The target is a bacterial dihydroneopterin aldolase.

Target sequence: MTMRGLSSGKGKDKISVSSLSLRMVIGIEEWERKDKQEILIDYEFECDCSKAGQTDDIKDAVDYKVVNKKVLELQKLTDIKTIERLACLITEVILEDQNILSTTVYVTKMGALRWSDSVTVQITRP

Starting nanobody, numbered sequentially along its chain: QVQLQESGGGLVQAGGSLRLSCAASGSISRFLWVGWYRQAPGKLRELVAAILRRGATIYADSVKGRFTISRDNAKNTVYLQMNSLKAEDTAVYYCNAKHLTSDDSDDYWGQGTQVTVSS

Computed backbone of the complex, before any changes:
Amino acid sequence: MTMRGLSSGKGKDKISVSSLSLRMVIGIEEWERKDKQEILIDYEFECDCSKAGQTDDIKDAVDYKVVNKKVLELQKLTDIKTIERLACLITEVILEDQNILSTTVYVTKMGALRWSDSVTVQITRP
Amino acid sequence: QVQLQESGGGLVQAGGSLRLSCAASGSISRFLWVGWYRQAPGKLRELVAAILRRGATIYADSVKGRFTISRDNAKNTVYLQMNSLKAEDTAVYYCNAKHLTSDDSDDYWGQGTQVTVSS
């Protein structure tokens, strides 16, 4: 079986982080301002993994542990009301690494809509 | 180790302005964020404003539109311009910087500068 739909040229390498859980105050309602909520973050970023793939040296890779720690730290700084704003700030933090070419961030708020499990915003930068 | 020194606090009448400065002993461009917290007597320390490395800013609701955070990386200094001051802004203001690498997670704090807003 042949994979279909991929470009015939060289693809760009990506690193993905799934289901990162933040507990933070978010939203505009009074109860939201008093209690932390679980927010789920999925993100990926494009980088060139070829050098680390050859050298097996962490210094040649994007340090995704540091990237992830930076994303986690945002829960400490925030007077953030919307998941759109949080997603934008997450992209800014990820793009601090000069070796990251682009990022896509998903921010999911559980139980934000009646009759739906969740709401997710997706933002790509650049 | 980075040392942070605040200045520019003082007594001001309601409706007035002050500009706080935070001078760092080393490069501020390496921090995940640099910002300002404040603490009034009997209250918990709260975030006032922060600026991320790429320039995105965060403000507490109580100060949006009145306060502006900025920085000068060449001078290793972060500023808080405080306009339209209210009595409720009376507090000790602390400069804060967060350093985060693969090996280290450090918070740096200044000693604080008093801001008092009189009616």
């Amino acid at each position: 079986m042949t994979m279909r739909g991929l470009s015939s040229g060289k693809g760009k390498d990506k690193i993905s982080v799934s289901s990162l859980s933040l507990r933070m105050v978010i939203g505009i309602e009074e109860w939201e301002r008093k209690d932390k909520q679980e927010i789920l973050i999925d993100y990926e970023f494009e980088c060139d993994c070829s050098k680390a793939g050859q050298t097996d040296d962490i210094k040649d890779a994007v340090d995704y542990k540091v990237v992830n720690k930076k994303v986690l730290e945002l829960q400490k700084l925030t007077d953030i009301k919307t998941i759109e704003r949080l997603a934008c700030l997450i992209t800014e933090v990820i793009l601090e690494d000069q070796n990251i070419l682009s990022t896509t961030v998903y921010v999911t708020k559980m139980g934000a809509l009646r009759w739906s499990d969740s709401v997710t915003v997706q933002i790509t930068r650049p | 180790q980075v040392q942070l020194q605040e200045s520019g606090g003082g007594l001001v009448q309601a409706g007035g302005s002050l500009r706080l400065s935070c001078a760092a002993s080393g490069s501020i461009s390496r921090f995940l964020w640099v910002g300002w917290y404040r603490q009034a007597p009997g209250k918990l320390r709260e975030l006032v404003a922060a600026i991320l490395r790429r320039g995105a800013t965060i403000y507490a609701d109580s100060v949006k539109g009145r306060f502006t955070i900025s920085r000068d990386n060449a001078k290793n200094t972060v500023y808080l311009q405080m306009n339209s001051l209210k009595a409720e802004d009376t507090a000790v203001y602390y400069c804060n910087a967060k350093h985060l690498t693969s090996d280290d997670s450090d918070d740096y704090w200044g000693q604080g500068t008093q801001v008092t807003v009189s009616s």

Every structure and outcome here reflects how a prediction model sees the interface, and none comes from a lab measurement.

The first variant is Leu52Met, in the binder's CDR2, where leucine lightly brushes the target's Leu74, Leu77, Leu89 and Val93. It ranks worse than the parent sequence, the best design so far. Methionine no longer reaches Leu77, and the binder's Lys64 ends up near the like-charged Lys81 of the target. A compact, branched side chain may suit this hydrophobic patch better than a flexible one.

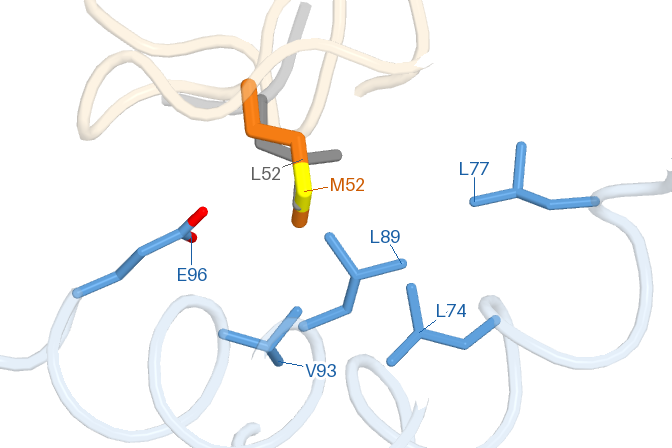
Leu52Met near Leu74, Leu77, Leu89 and Val93, with the old side chain gray, the new one orange and target residues blue. Each close-up shows one of several predicted models, with close polar atoms joined by dashes; a bond that most other predictions lack is treated as absent in the text.

Arg54Phe replaces a CDR2 arginine that rests against the target's Glu92, Leu95 and Glu96 and forms a salt bridge with Glu92. This variant ranks far worse, and no reliable binding pose is predicted. An aromatic ring probably cannot stand in for a positive charge between two glutamates.

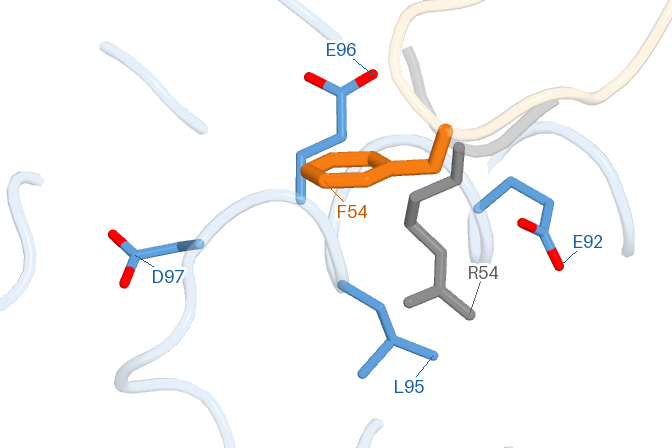
Arg54Phe overlaid on the parent's pose, beside Glu92, Leu95 and Glu96.

In CDR3, Thr101Leu changes a residue that only grazes the target's Val66 and Lys69. The ranking falls steeply, with no dependable placement of the binder. Such faint contacts explain little, though the loop may prefer a small or polar residue here.

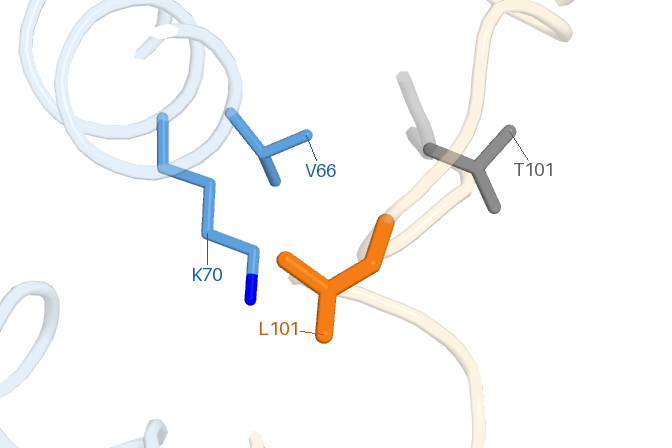
Thr101Leu overlaid on the parent's pose, near Val66 and Lys70.

Arg53Gln alters a CDR2 arginine that lies against the target's Glu96 and close to its Lys70. The variant ranks better and becomes the parent sequence. Glutamine keeps the Glu96 contact, and the binder's Thr101 gains a backbone hydrogen bond to the target's Lys69. The likely benefit is relief from repulsion with Lys70.

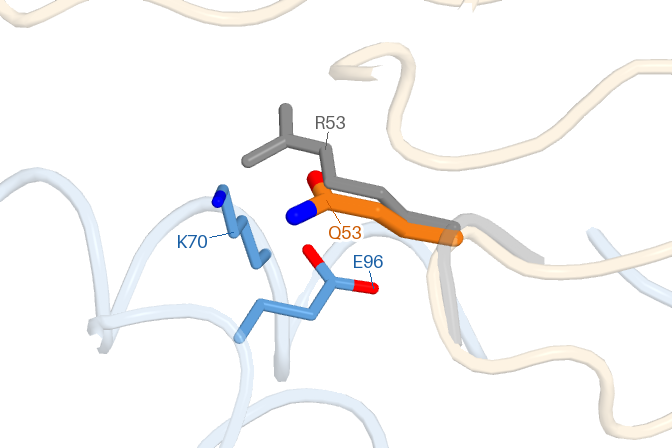
Arg53Gln with the target's Lys70 and Glu96.

Leu52Lys returns to the leucine that, in this parent, just reaches the target's Leu89 and Val93. It ranks far worse, and the prediction cannot settle on a pose. Placing a charge against these nonpolar side chains is presumably costly, since it must give up some surrounding water.

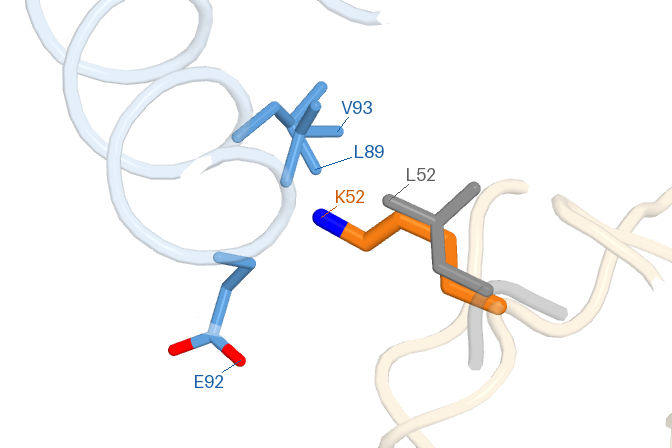
Leu52Lys overlaid on the parent's pose, near Leu89, Glu92 and Val93.

Gln53Lys swaps out the glutamine now resting on the target's Glu96. The result ranks worse. Lysine keeps that contact but again puts a positive charge near the target's Lys70, which supports the idea that repulsion outweighs any attraction to the glutamate.

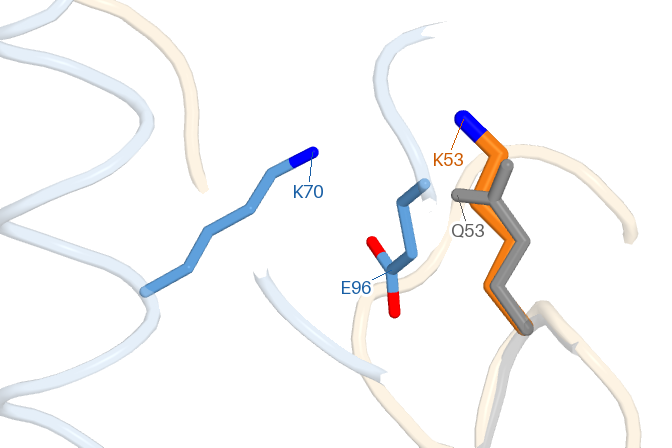
Gln53Lys with the target's Lys70 and Glu96.

Arg30Glu reverses a charge in CDR1, at a residue with no consistent target contact. The ranking is essentially unchanged, so the parent sequence stays. Glutamate finds no partner either, and although the binder's Ile58 loses its packing against the target's Leu77, the charge at position 30 seems to matter little.

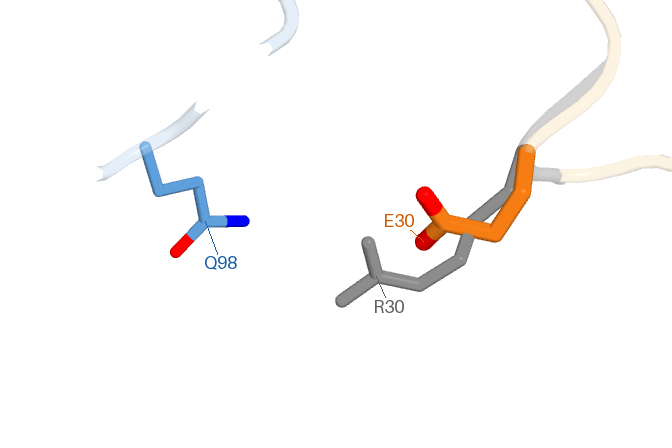
Arg30Glu with the target's Gln98.

With Arg54Lys, the arginine bridging to the target's Glu92 gives way to another basic residue. This variant ranks worse. Lysine still lies along Glu92, Leu95 and Glu96, and the binder's Ala56 adds a backbone hydrogen bond to Glu92, but the salt bridge is gone. Charge alone appears insufficient without arginine's reach and broad guanidinium group.

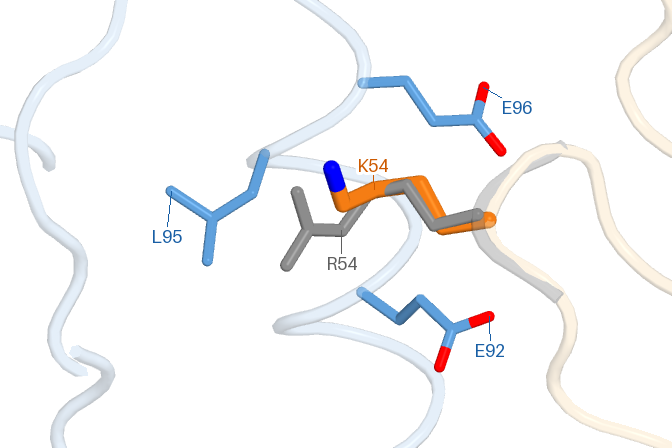
Arg54Lys beside Glu92, Leu95 and Glu96.

Arg54Tyr puts a phenol in place of the same salt-bridging arginine. It ranks far below the parent sequence, with no convincing pose. As with phenylalanine, a neutral ring seems poorly matched to this acidic site, even with a hydroxyl attached.

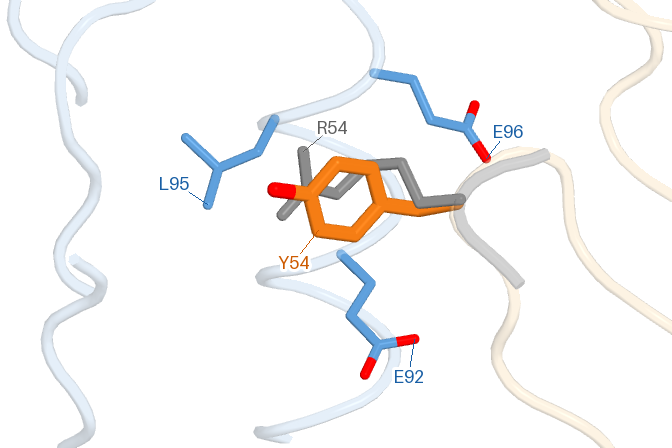
Arg54Tyr beside Glu92, Leu95 and Glu96.

Ser102Pro changes a CDR3 serine whose backbone hydrogen-bonds to the target's Lys69. The variant ranks far worse. The hydrogen bond survives and proline adds packing against the target's Val66, so the contacts do not account for the drop. Proline's ring may constrain the loop unfavorably.

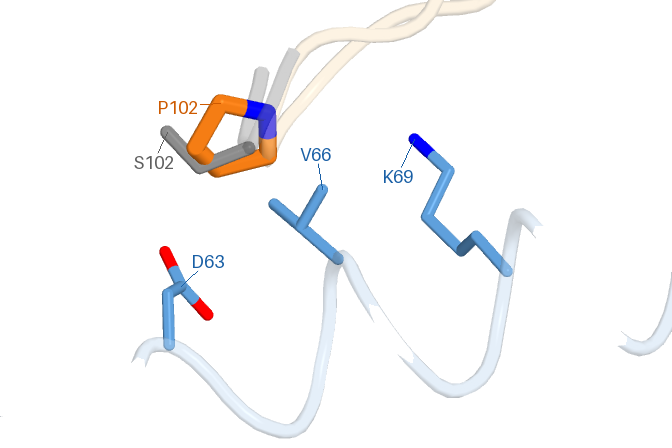
Ser102Pro near Asp63, Val66 and Lys69.

Further along CDR3, Asp106Tyr replaces an aspartate that has no lasting contact with the target. This one ranks better and is carried forward. Tyrosine makes no regular contact either, so the cause is unclear. It might influence the loop's shape or help by trimming its negative charge.

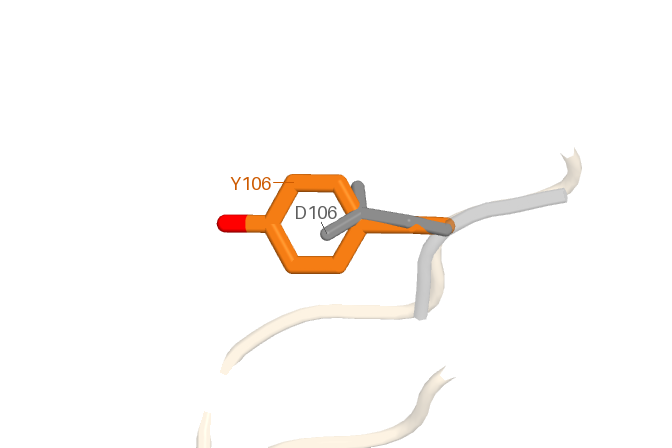
Asp106Tyr, with no target residue close enough to draw.

Arg54Thr shortens the side chain that spans the target's Glu92, Leu95 and Glu96. Its ranking is far worse. Threonine hydrogen-bonds to Glu92 and touches Glu96, while the binder's Ser102 picks up a hydrogen bond to the target's Asp63. These apparently cannot make up for losing the salt bridge and the Leu95 contact.

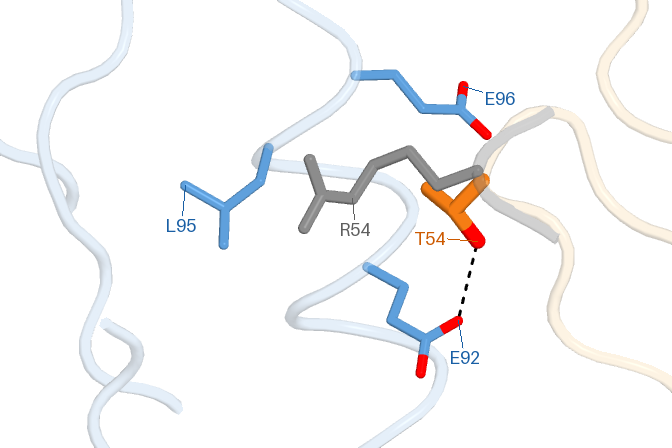
Arg54Thr beside Glu92, Leu95 and Glu96.

Leu100Val trims a CDR3 leucine that sits against the target's Lys69 and Lys70. The variant ranks better and takes over as the parent sequence. Valine stays against both lysines, and the binder's Ser105 gains a hydrogen bond to the target's Glu73, while Thr101 loses its backbone bond to Lys69. The smaller side chain may let the loop settle more comfortably along this helix.

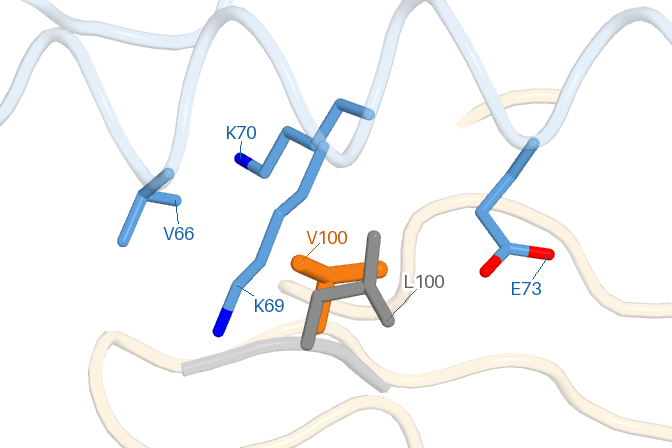
Leu100Val near Val66, Lys69, Lys70 and Glu73.

Next door, Thr101Tyr replaces the threonine that skims the target's Val66 and Lys69. It ranks worse. Tyrosine makes only a faint contact with Val66, and the binder's Ser102 loses its backbone hydrogen bond to Lys69. Together with the leucine result, this suggests that larger side chains here disturb the loop.

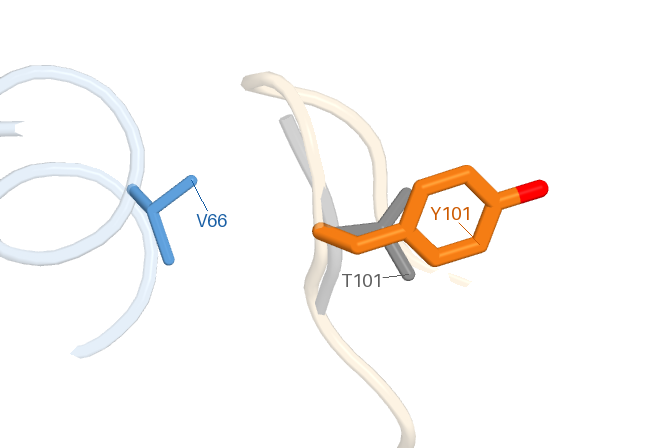
Thr101Tyr with the target's Val66.

Tyr59Phe removes the hydroxyl from a CDR2 residue in glancing contact with the target's Asp79. The variant ranks about level with the parent sequence and is not kept. Phenylalanine makes the same light contact, so the hydroxyl probably contributes little.

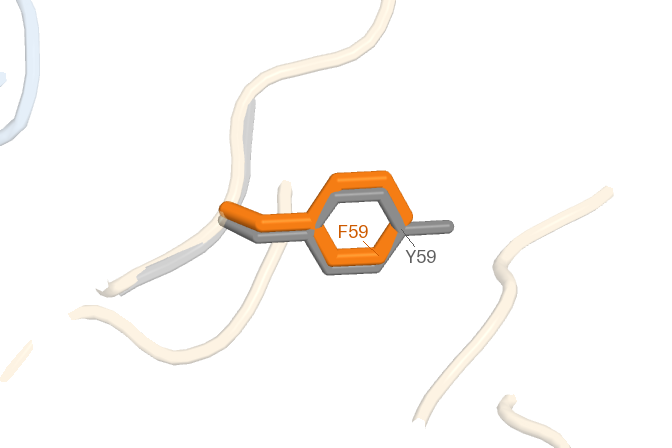
Tyr59Phe, with no target residue close enough to draw.

Ile58Pro changes a CDR2 isoleucine nestled against the target's Leu77, Asp79 and Leu89. The outcome is a far worse ranking. Proline only brushes Leu77 and Arg85, and the binder's Thr57 loses its backbone hydrogen bond to the target's Arg85. The substitution likely both strips away hydrophobic packing and distorts the neighboring backbone.

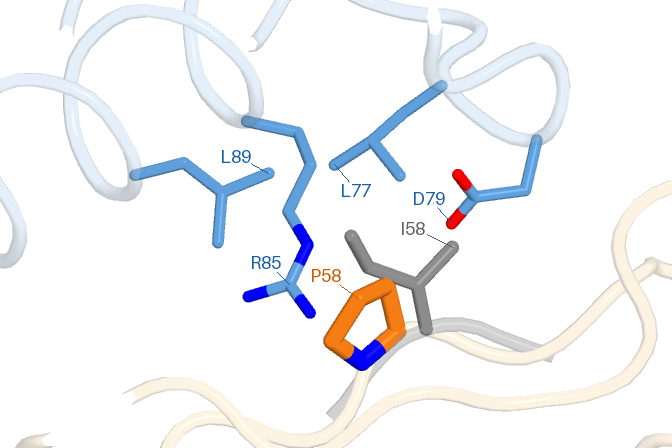
Ile58Pro among Leu77, Asp79, Arg85 and Leu89.

Tyr59Pro puts proline one position later, where tyrosine only edges up to the target's Asp79. The ranking hardly moves, and the parent sequence is retained. Proline keeps that marginal contact, and the binder's Leu52 now packs more fully against the target's Leu89. Position 59 seems tolerant because little of the interface depends on its side chain.

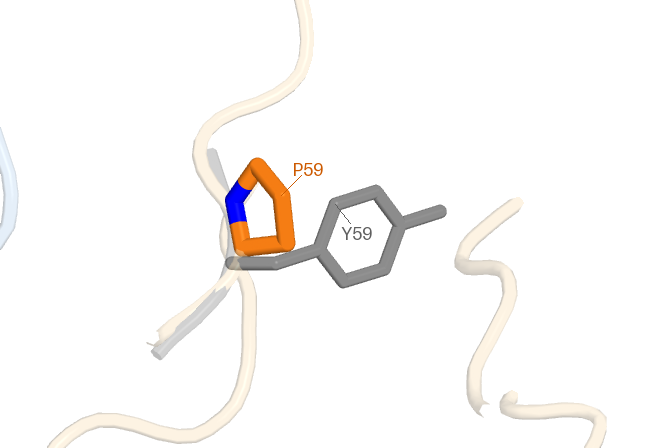
Tyr59Pro, with no target residue close enough to draw.

Leu52Glu introduces an acid where leucine lightly meets the target's Leu89 and Val93. It ranks far worse, leaving no trustworthy pose. Since lysine fares as badly, this hydrophobic spot appears to disfavor charge of either sign.

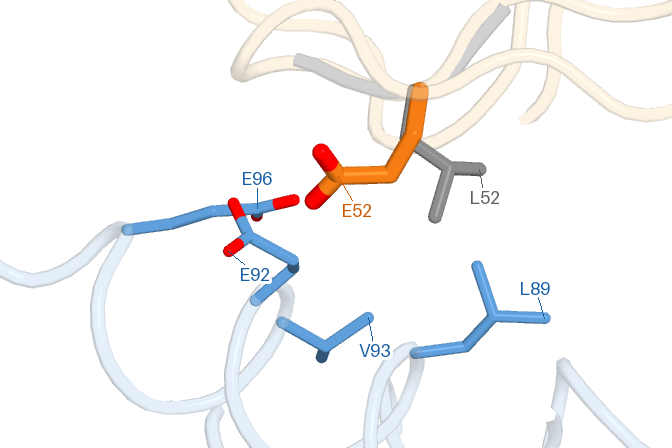
Leu52Glu overlaid on the parent's pose, near Leu89, Glu92, Val93 and Glu96.

The best design overall carries Arg53Gln/Leu100Val/Asp106Tyr. It ranks far better than the starting nanobody, and its interface is predicted with confidence.

Final sequence: QVQLQESGGGLVQAGGSLRLSCAASGSISRFLWVGWYRQAPGKLRELVAAILQRGATIYADSVKGRFTISRDNAKNTVYLQMNSLKAEDTAVYYCNAKHVTSDDSYDYWGQGTQVTVSS

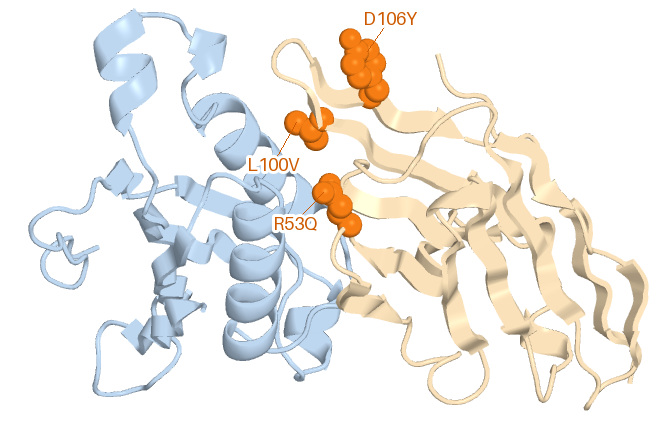
The final complex, with the target pale blue, the binder pale orange and the side chains that differ from the start as orange spheres.

Against this target, the predictions favor a CDR2 that matches both the acidic and the hydrophobic parts of the site. Binder position 54 wants arginine, bridging to the target's Glu92, and every replacement tried ranks lower. Position 53 does best with neutral glutamine, which touches Glu96 without repelling Lys70. Leu52 and Ile58 supply branched, nonpolar side chains near the target's Leu89, while the Thr57 backbone bonds to Arg85.

In CDR3, the predictions favor valine at 100 against the target's Lys69 and Lys70, threonine at 101, serine at 102 and, for reasons the contacts leave open, tyrosine at 106. The modelled interface also rests on binder residues that were never varied: Leu32 and Trp33 lie against the helix around the target's Glu73, Lys98 and Ser105 make polar links to that glutamate, Leu47 meets Asp79, and Asp61 forms a salt bridge with Lys81. Binder positions 30 and 59 accept the changes tried. The substitutions to avoid, by these predictions, are any charge at 52, a positive charge at 53, loss of arginine at 54, larger side chains at 101 and proline at 58 or 102.